# Fitting a minibinder to a Bacteroidales DUF1819 protein

The target is a DUF1819 domain-containing protein from Bacteroidales, and the sequence used here may be a single domain of it.

Target sequence: MSNKINSPYSAAMTGCGFMWEEMTNVLPLLMSDDSEALLKQEIIDNNYLMMRTEQTRKRAVAEFVKRYKAVPMYFWKSYQGFSKEAKIVAMYFVNLKCYKLFYDLHLNLVLKKWNSVHQSITKQDVLVEINEIAANDEFVCGWSEKTKGKVASSFLSFLKKAGFVKDMSETLSPIYLSDEEFAFYLKLGEAWFLDACLLQQYEINRIKQVAL

The binder is a 93-residue minibinder that starts as: SKNLSEEEREEIKAEMEDILDEIDEIFERREEEGSGEVSKDENVKIAYDMLVGAFEKDEDMDDLIELMRENAGDDEELNDLIDRFEEKYNELR

Backbone model:
Amino acid sequence: MSNKINSPYSAAMTGCGFMWEEMTNVLPLLMSDDSEALLKQEIIDNNYLMMRTEQTRKRAVAEFVKRYKAVPMYFWKSYQGFSKEAKIVAMYFVNLKCYKLFYDLHLNLVLKKWNSVHQSITKQDVLVEINEIAANDEFVCGWSEKTKGKVASSFLSFLKKAGFVKDMSETLSPIYLSDEEFAFYLKLGEAWFLDACLLQQYEINRIKQVAL
Amino acid sequence: SKNLSEEEREEIKAEMEDILDEIDEIFERREEEGSGEVSKDENVKIAYDMLVGAFEKDEDMDDLIELMRENAGDDEELNDLIDRFEEKYNELR
Repeated sequence: MSNKINSPYSAAMTGCGFMWEEMTNVLPLLMSDDSEALLKQEIIDNNYLMMRTEQTRKRAVAEFVKRYKAVPMYFWKSYQGFSKEAKIVAMYFVNLKCYKLFYDLHLNLVLKKWNSVHQSITKQDVLVEINEIAANDEFVCGWSEKTKGKVASSFLSFLKKAGFVKDMSETLSPIYLSDEEFAFYLKLGEAWFLDACLLQQYEINRIKQVAL
Repeated sequence: SKNLSEEEREEIKAEMEDILDEIDEIFERREEEGSGEVSKDENVKIAYDMLVGAFEKDEDMDDLIELMRENAGDDEELNDLIDRFEEKYNELR
């Protein structure tokens, strides 16, 4: 029996990091009929994970299982054929599905900053938004300033890895993928992600035509 | 850092890894038994996950050890392991 907190928010992603390449490497094990046994053996054998400690391998496998379960199987089948850039963006999408905190930070803060004059995002901006969440969530309210700082830094790291931030000035940028690569998210029923990628409406409309 | 051989460094790291395993086992046991303070345990787990990541990357762990201690509060079981981990970390550097 789990003594789970009464909160939709978690910060587990701060310990694991983005790990898109690492997850891609073990994806064949995740997709196997014998996945549970293969992953347990992989924690021991370290053939795909290539991580020093068994603790790190256990944490990574638990994270990858969570990510794997967050989207349907045909997502992962399609993912295997994606370009490098599309895989990275897809992994960001999966993280928004896994972590309501990052979903809320993206939808409430990133989109707001994109529509602002400067189109930039700073660590302080993220900290302000985390504190607004804390005002309505007792678990997040209980985080120390250091924890909130680490979470904010992790979110910005994920934004940078996905391609939303391209320089040291923290200026936001739209995601660049082909129309067909974006159309995948419409076929998933996840049209919100096109908005999350900072696309203009005319681009979204064009992508909708490709998806037909 | 200290004048340690590579073999001595690896032995200390193995002991640190064993301590991290013991901390993980506490979380697993408490979750299975339905014991412990859920909110505190989750906050310590946040710090623990960061610490494991820093250990893997050979990054500075001082701030994360302190964060674990802050979140553990007066939890004697966790604090004993945090103290043992810090002692080994101090031997390494």

The site spans helices and loops in three parts of the target: the N-terminal region, the stretch from M51 to R59, and the stretch from F139 to K150. The structures are computed, and every effect on binding is a judgment from how a prediction model rates the interface, with nothing measured. Each trial makes one or two substitutions in the incumbent, the best design so far, and is compared with it.

## The edges of the site

Does E31→A, at a helix 1 position with no lasting target contact, give the target a stronger partner? No, the prediction is for an equivalent one. Alanine makes no steady contact either, and binder V38 loses its contact with target N3 at no apparent cost. The starting design remains the incumbent.

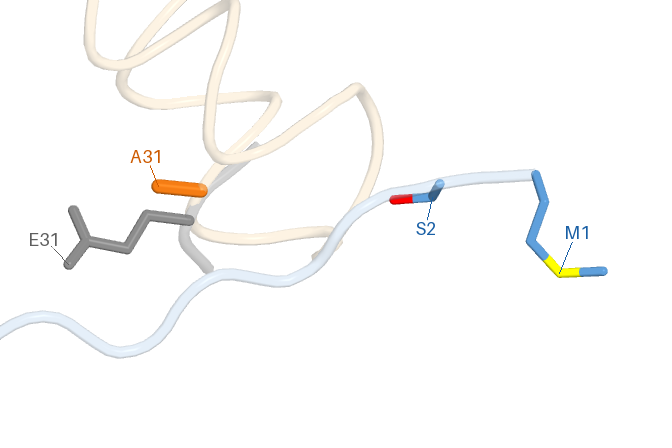
E31→A near target M1 and S2, with the old side chain in gray, the new one in orange and target residues in blue. These views use one predicted model apiece and draw its polar contacts as dashes; a bond that most other predictions lack is treated as absent in the text.

Binder G36 lies in a loop with no regular target contact, and N71 on helix 3 grazes target T147. Do G36→A and N71→R together weaken binding? Yes, predicted binding falls sharply, and both are dropped. The variant cannot be placed reliably on the target. Alanine may restrict the loop, or arginine may be unwelcome near the target's lysines, but the trial cannot separate these effects.

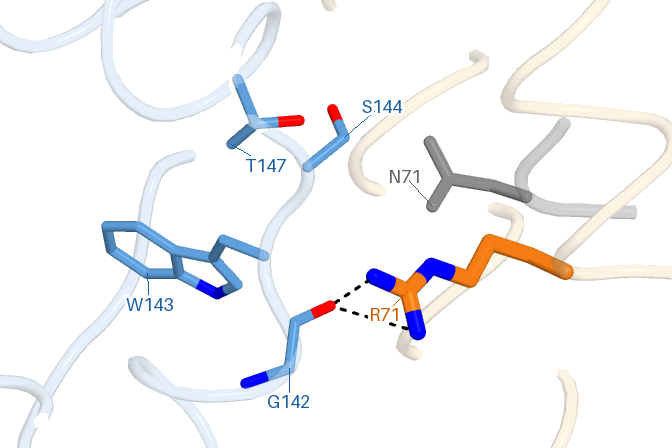
N71→R beside target G142, W143, S144 and T147.

## Around target T53 and Q55

Could E17→R, which replaces a helix 1 glutamate resting on target T53, cost the binder some of its grip? Yes, the modelled grip loosens greatly, so E17 stays. No dependable bound arrangement emerges. A plausible cause is the charge reversal, which brings a long positive side chain toward a stretch already carrying target R52 and R59.

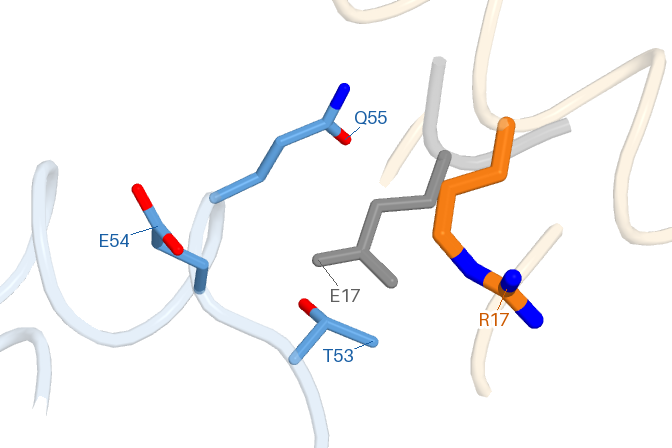
E17→R beside target T53, E54 and Q55.

On binder helix 2, Y48 hydrogen-bonds to target Q55, and M50 lies against target T14 and K150. Should Y48→R and M50→G go into affinity maturation? No, together they are predicted to undermine binding. The variant's position on the target is uncertain. Arginine adds positive charge near target R59, while glycine removes a packing side chain and tends to destabilize helices, so either could contribute.

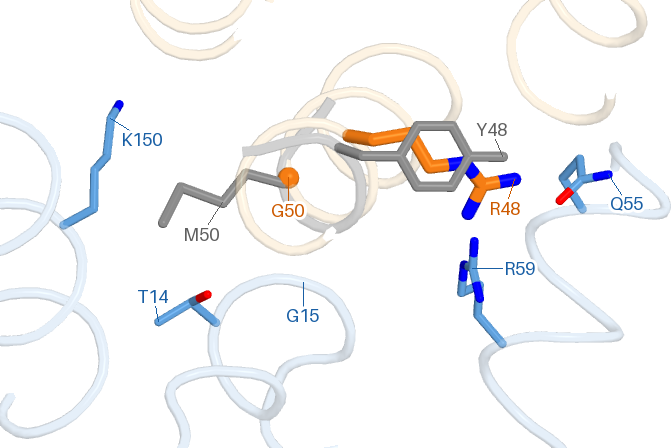
Y48→R and M50→G laid onto the earlier design's pose, with target T14, G15, Q55, R59 and K150.

Is there any binding benefit from Y48→D alone, replacing that same partner of target Q55? None, it is a predicted liability, and the tyrosine stays. Again there is no trustworthy complex to inspect. Both variants with a charge here fare worse, which suggests that the ring's bulk or reach matters, although only this trial isolates the position.

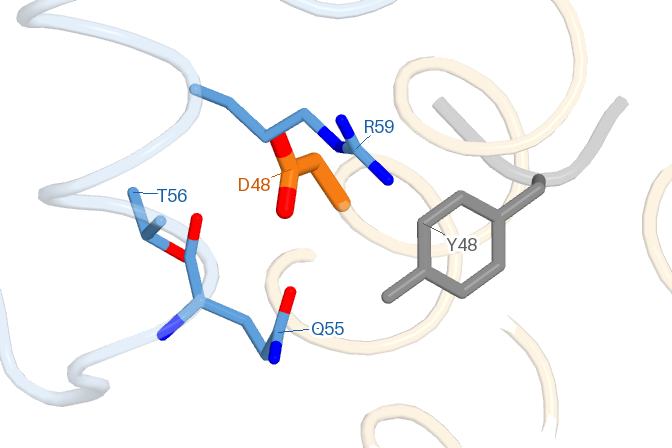
Y48→D laid onto the earlier design's pose, with target Q55, T56 and R59.

Binder L20 brushes target Q55, and binder L64 just reaches target K150. Do L20→H and L64→Y make a stronger partner than the incumbent? No, the computed result is a far weaker one, and neither is kept. The binder finds no convincing placement. Such light contacts hardly explain the loss, but these leucines may also help hold the binder's helices together, a job that more polar rings could do poorly.

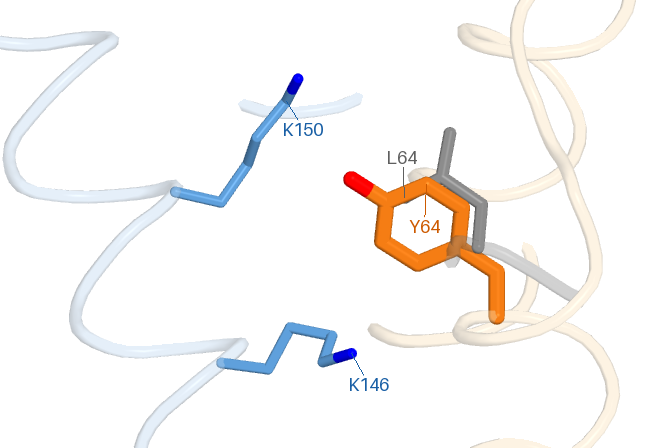
L64→Y beside target K146 and K150.

## The end of helix 1 and its loop

Does S35→N, at a binder loop position with no persistent target contact, weaken binding? No, predicted binding looks unaffected, and the incumbent stands. Asparagine also has no steady partner, although binder D49 gains packing against target R59. One small polar residue seems to serve as well as the other here.

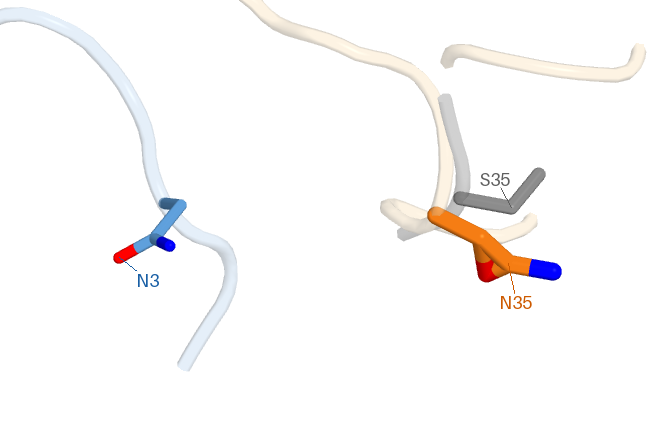
S35→N near target N3.

Could R30→E loosen the grip, when this helix 1 arginine has no regular contact with the target? Yes, the predicted grip loosens, so R30 stays. The bound arrangement becomes uncertain, and direct contacts do not explain why. Reversing the charge might disturb interactions within the binder, which is already rich in glutamate here.

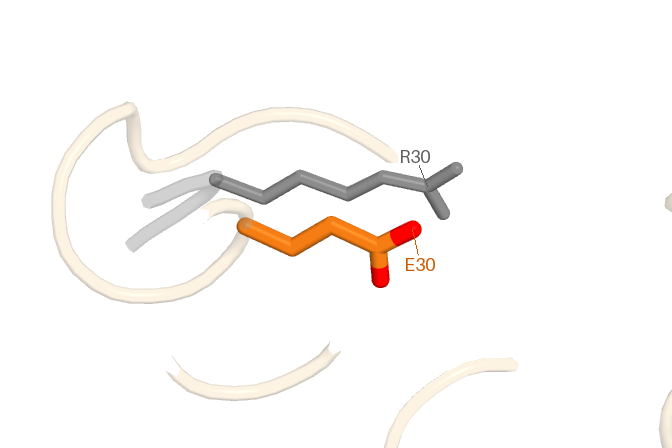
R30→E, with no target residue close enough to be drawn.

Should E31→D, which shortens a glutamate that has no steady target partner, go into affinity maturation? It is optional, since modelled binding seems unaffected, and it is not carried forward. Aspartate forms no lasting contact, while binder D49 again settles against target R59. Together with the alanine result, this suggests a tolerant position.

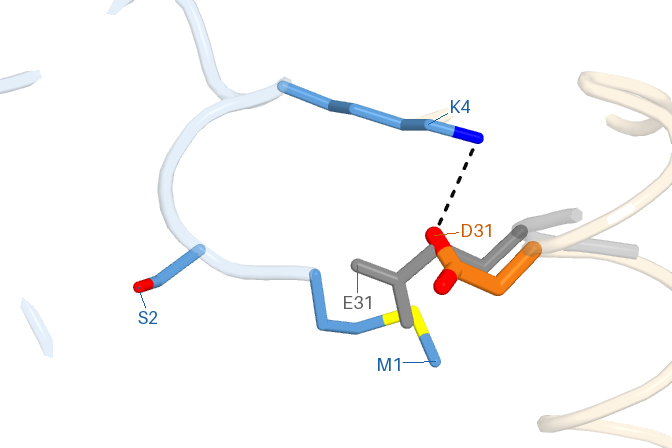
E31→D near target M1, S2 and K4.

## Facing target R52, K146 and K150

Binder E56 on helix 2 hydrogen-bonds to the backbone of target R52 and T53 and to T56, while leaning on R52 and T56. Is there any binding benefit from E56→D? Yes, a predicted benefit, and this variant becomes the incumbent. Aspartate keeps hydrogen bonds with all three target residues, adds another to T53, and sits against both threonines. The charge is unchanged, so the likely reason is fit: a side chain shorter by one carbon may seat its carboxylate better among the backbone and hydroxyl groups where the target's loop enters a helix.

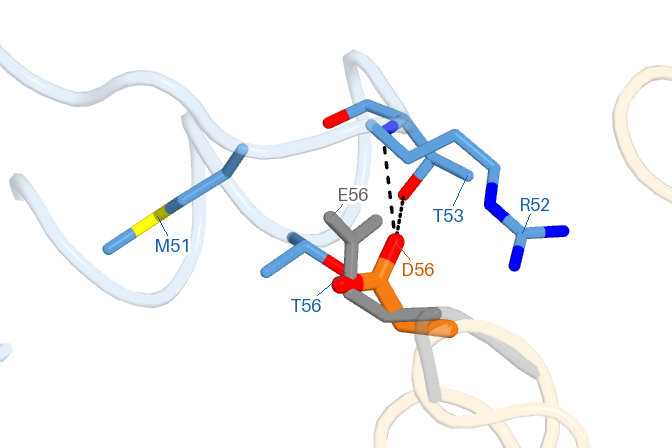
E56→D among target M51, R52, T53 and T56.

In the new incumbent, E66 on helix 3 forms a salt bridge with target K146. Does E66→L give the target a stronger partner? No, a weaker one is predicted, and E66 stays. Leucine only grazes K146. It cannot pair with the lysine's charge, and so little nonpolar contact probably fails to make up for the lost bridge.

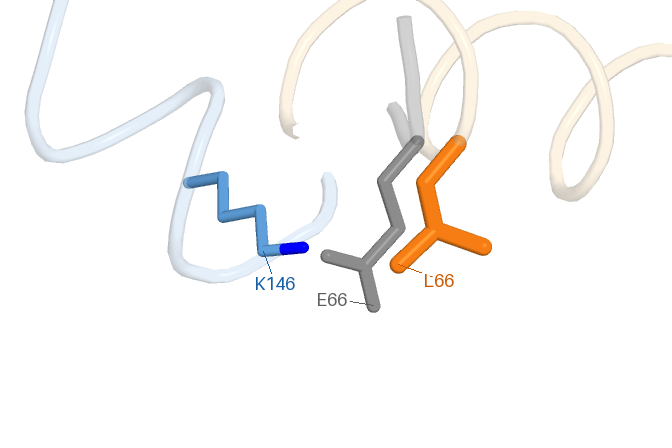
E66→L beside target K146.

Binder K45 has no consistent target contact, whereas binder D63 now forms a salt bridge with target K150. Do K45→Y and D63→Q weaken binding? Yes, by a large predicted margin, and both are discarded. The variant has no reliable docking position. Losing the charge opposite K150 is a reasonable suspect, but the new tyrosine cannot be ruled out.

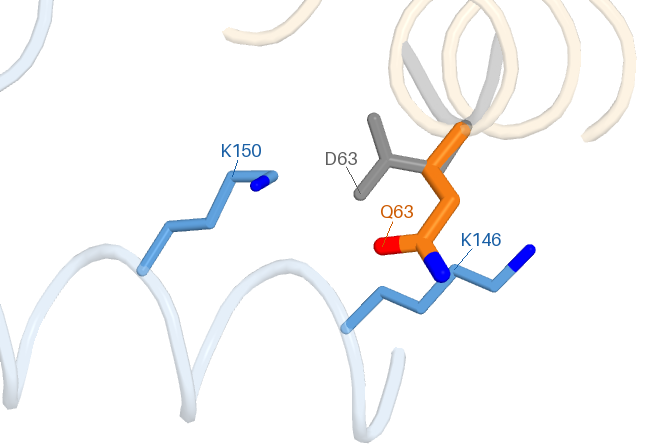
D63→Q laid onto the earlier design's pose, with target K146 and K150.

Could E70→A cost the binder some grip, given that this helix 3 glutamate only skims target K146? Yes, the computed grip is far looser, so E70 stays. The complex becomes too uncertain to read. The slight contact does not account for so large an effect, though attraction to the target's lysines could matter without close packing.

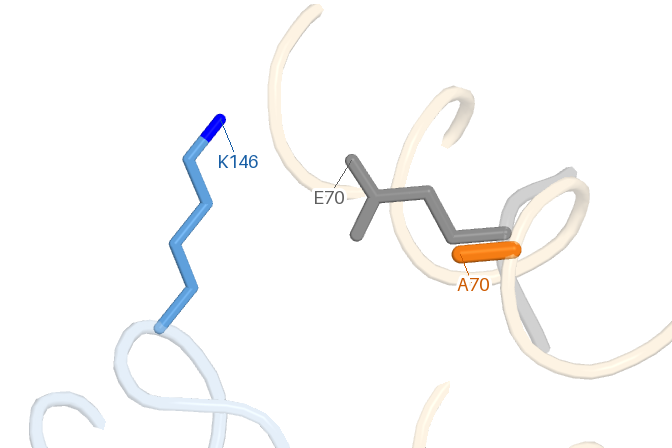
E70→A beside target K146.

K13 on binder helix 1 holds its positive charge close to that of target R52. Should K13→F go into affinity maturation? Yes, it is predicted to boost binding, and it joins D56 in the incumbent. Phenylalanine touches R52 only lightly, so relief from repulsion is a likelier explanation than new packing. Contacts with target R59 also shift: binder D49 gains a backbone hydrogen bond and V52 gains packing, while D24 loses its salt bridge and Y48 its packing.

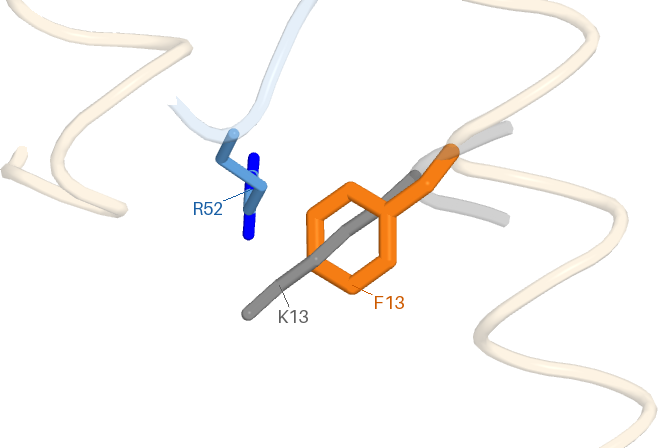
K13→F beside target R52.

## Along the target from F139 to T147

Is there any binding benefit from L67→I, where the binder's leucine rests against target K146? The prediction shows no benefit and no harm, so L67 stays. Isoleucine rests on the same lysine, suggesting that either nonpolar shape can cover its hydrocarbon stem. At target R59, binder D24 regains its salt bridge and D49 loses its backbone hydrogen bond.

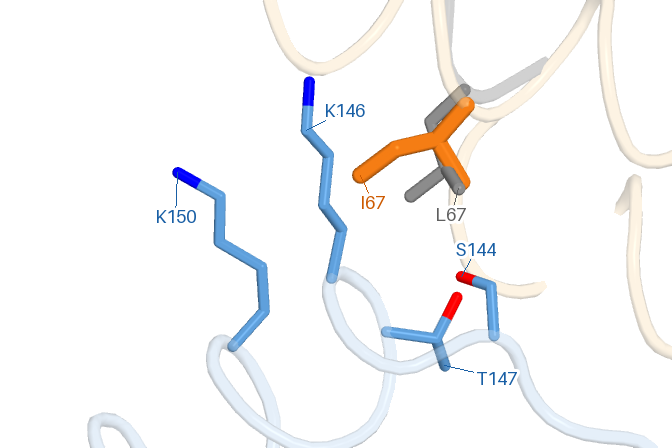
L67→I beside target S144, K146, T147 and K150.

N43 on binder helix 2 makes glancing contact with target F139, G142 and W143, as binder N71 does with target T147. Do N43→I and N71→D give the target a stronger partner than the incumbent? Yes, a far stronger one is predicted, and both are kept. Isoleucine nestles against F139, G142 and W143, while aspartate lightly touches target S144 and T147.

Elsewhere, binder E17 gains a backbone hydrogen bond with target Q55, and binder Y48 loses its hydrogen bond there. At target R59, binder D24 recovers its salt bridge, and D49 loses its packing and backbone hydrogen bond. A nonpolar side chain probably suits the aromatic patch better than an amide, and another acid may complement the nearby target lysines. Neither substitution is tested alone, so the credit belongs to the pair.

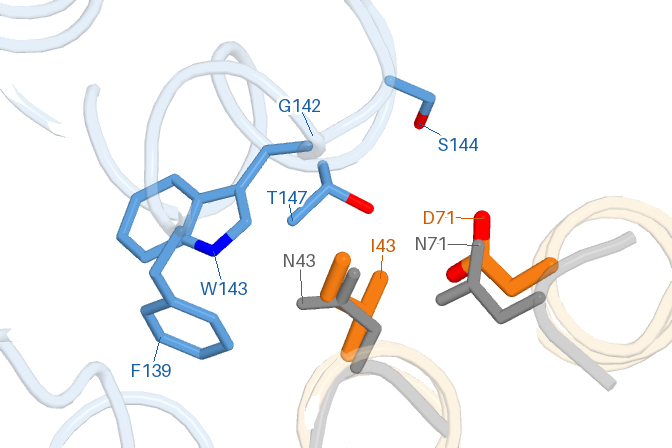
N43→I and N71→D beside target F139, G142, W143, S144 and T147.

## The whole interface

The best design overall carries K13→F, N43→I, E56→D and N71→D. It is predicted to bind far better than the starting design, and its interface is modelled with confidence.

Final sequence: SKNLSEEEREEIFAEMEDILDEIDEIFERREEEGSGEVSKDEIVKIAYDMLVGAFDKDEDMDDLIELMREDAGDDEELNDLIDRFEEKYNELR

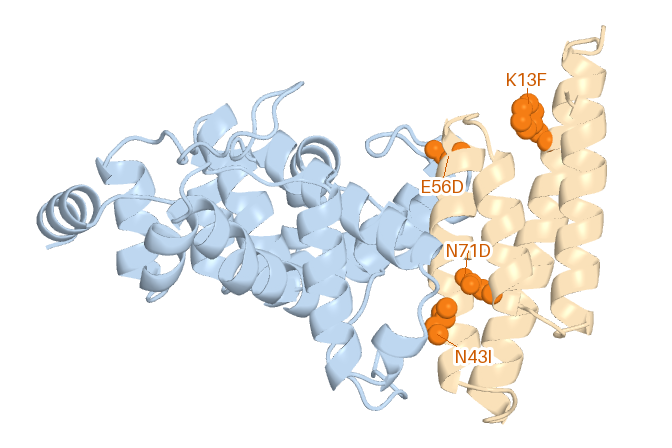
The final complex, with the target in pale blue, the binder in pale orange and the side chains that differ from the start as orange spheres.

What does this target want from a binder? The predictions favor acidic side chains opposite its basic ones. In the final model, binder D24 and D49 pair with target R59, binder D63 with target K150, and binder E66 and E70 with target K146. Around target R52 to T56, they favor a short hydrogen-bonding aspartate at binder position 56, phenylalanine over lysine at 13, and glutamate over arginine at 17. Binder D21 adds a hydrogen bond to target Q55.

They also favor nonpolar packing among those charges. Binder I43, favored together with D71, covers the patch at target F139 and W143, and binder I46 meets target A11, W143 and T147. Binder L20 and V52 lie against target Q55, while binder M50, L64 and L67 gather around target K150. Isoleucine serves about as well at 67, and positions 31 and 35 tolerate the substitutions tried.

The predictions argue against positive binder charge near target R52 and T53, against removing the helix 3 acids that face the lysines, and against trading binder Y48 for a charged residue. They also favor keeping binder R30 over glutamate, which shows that a residue can matter without any steady contact with the target.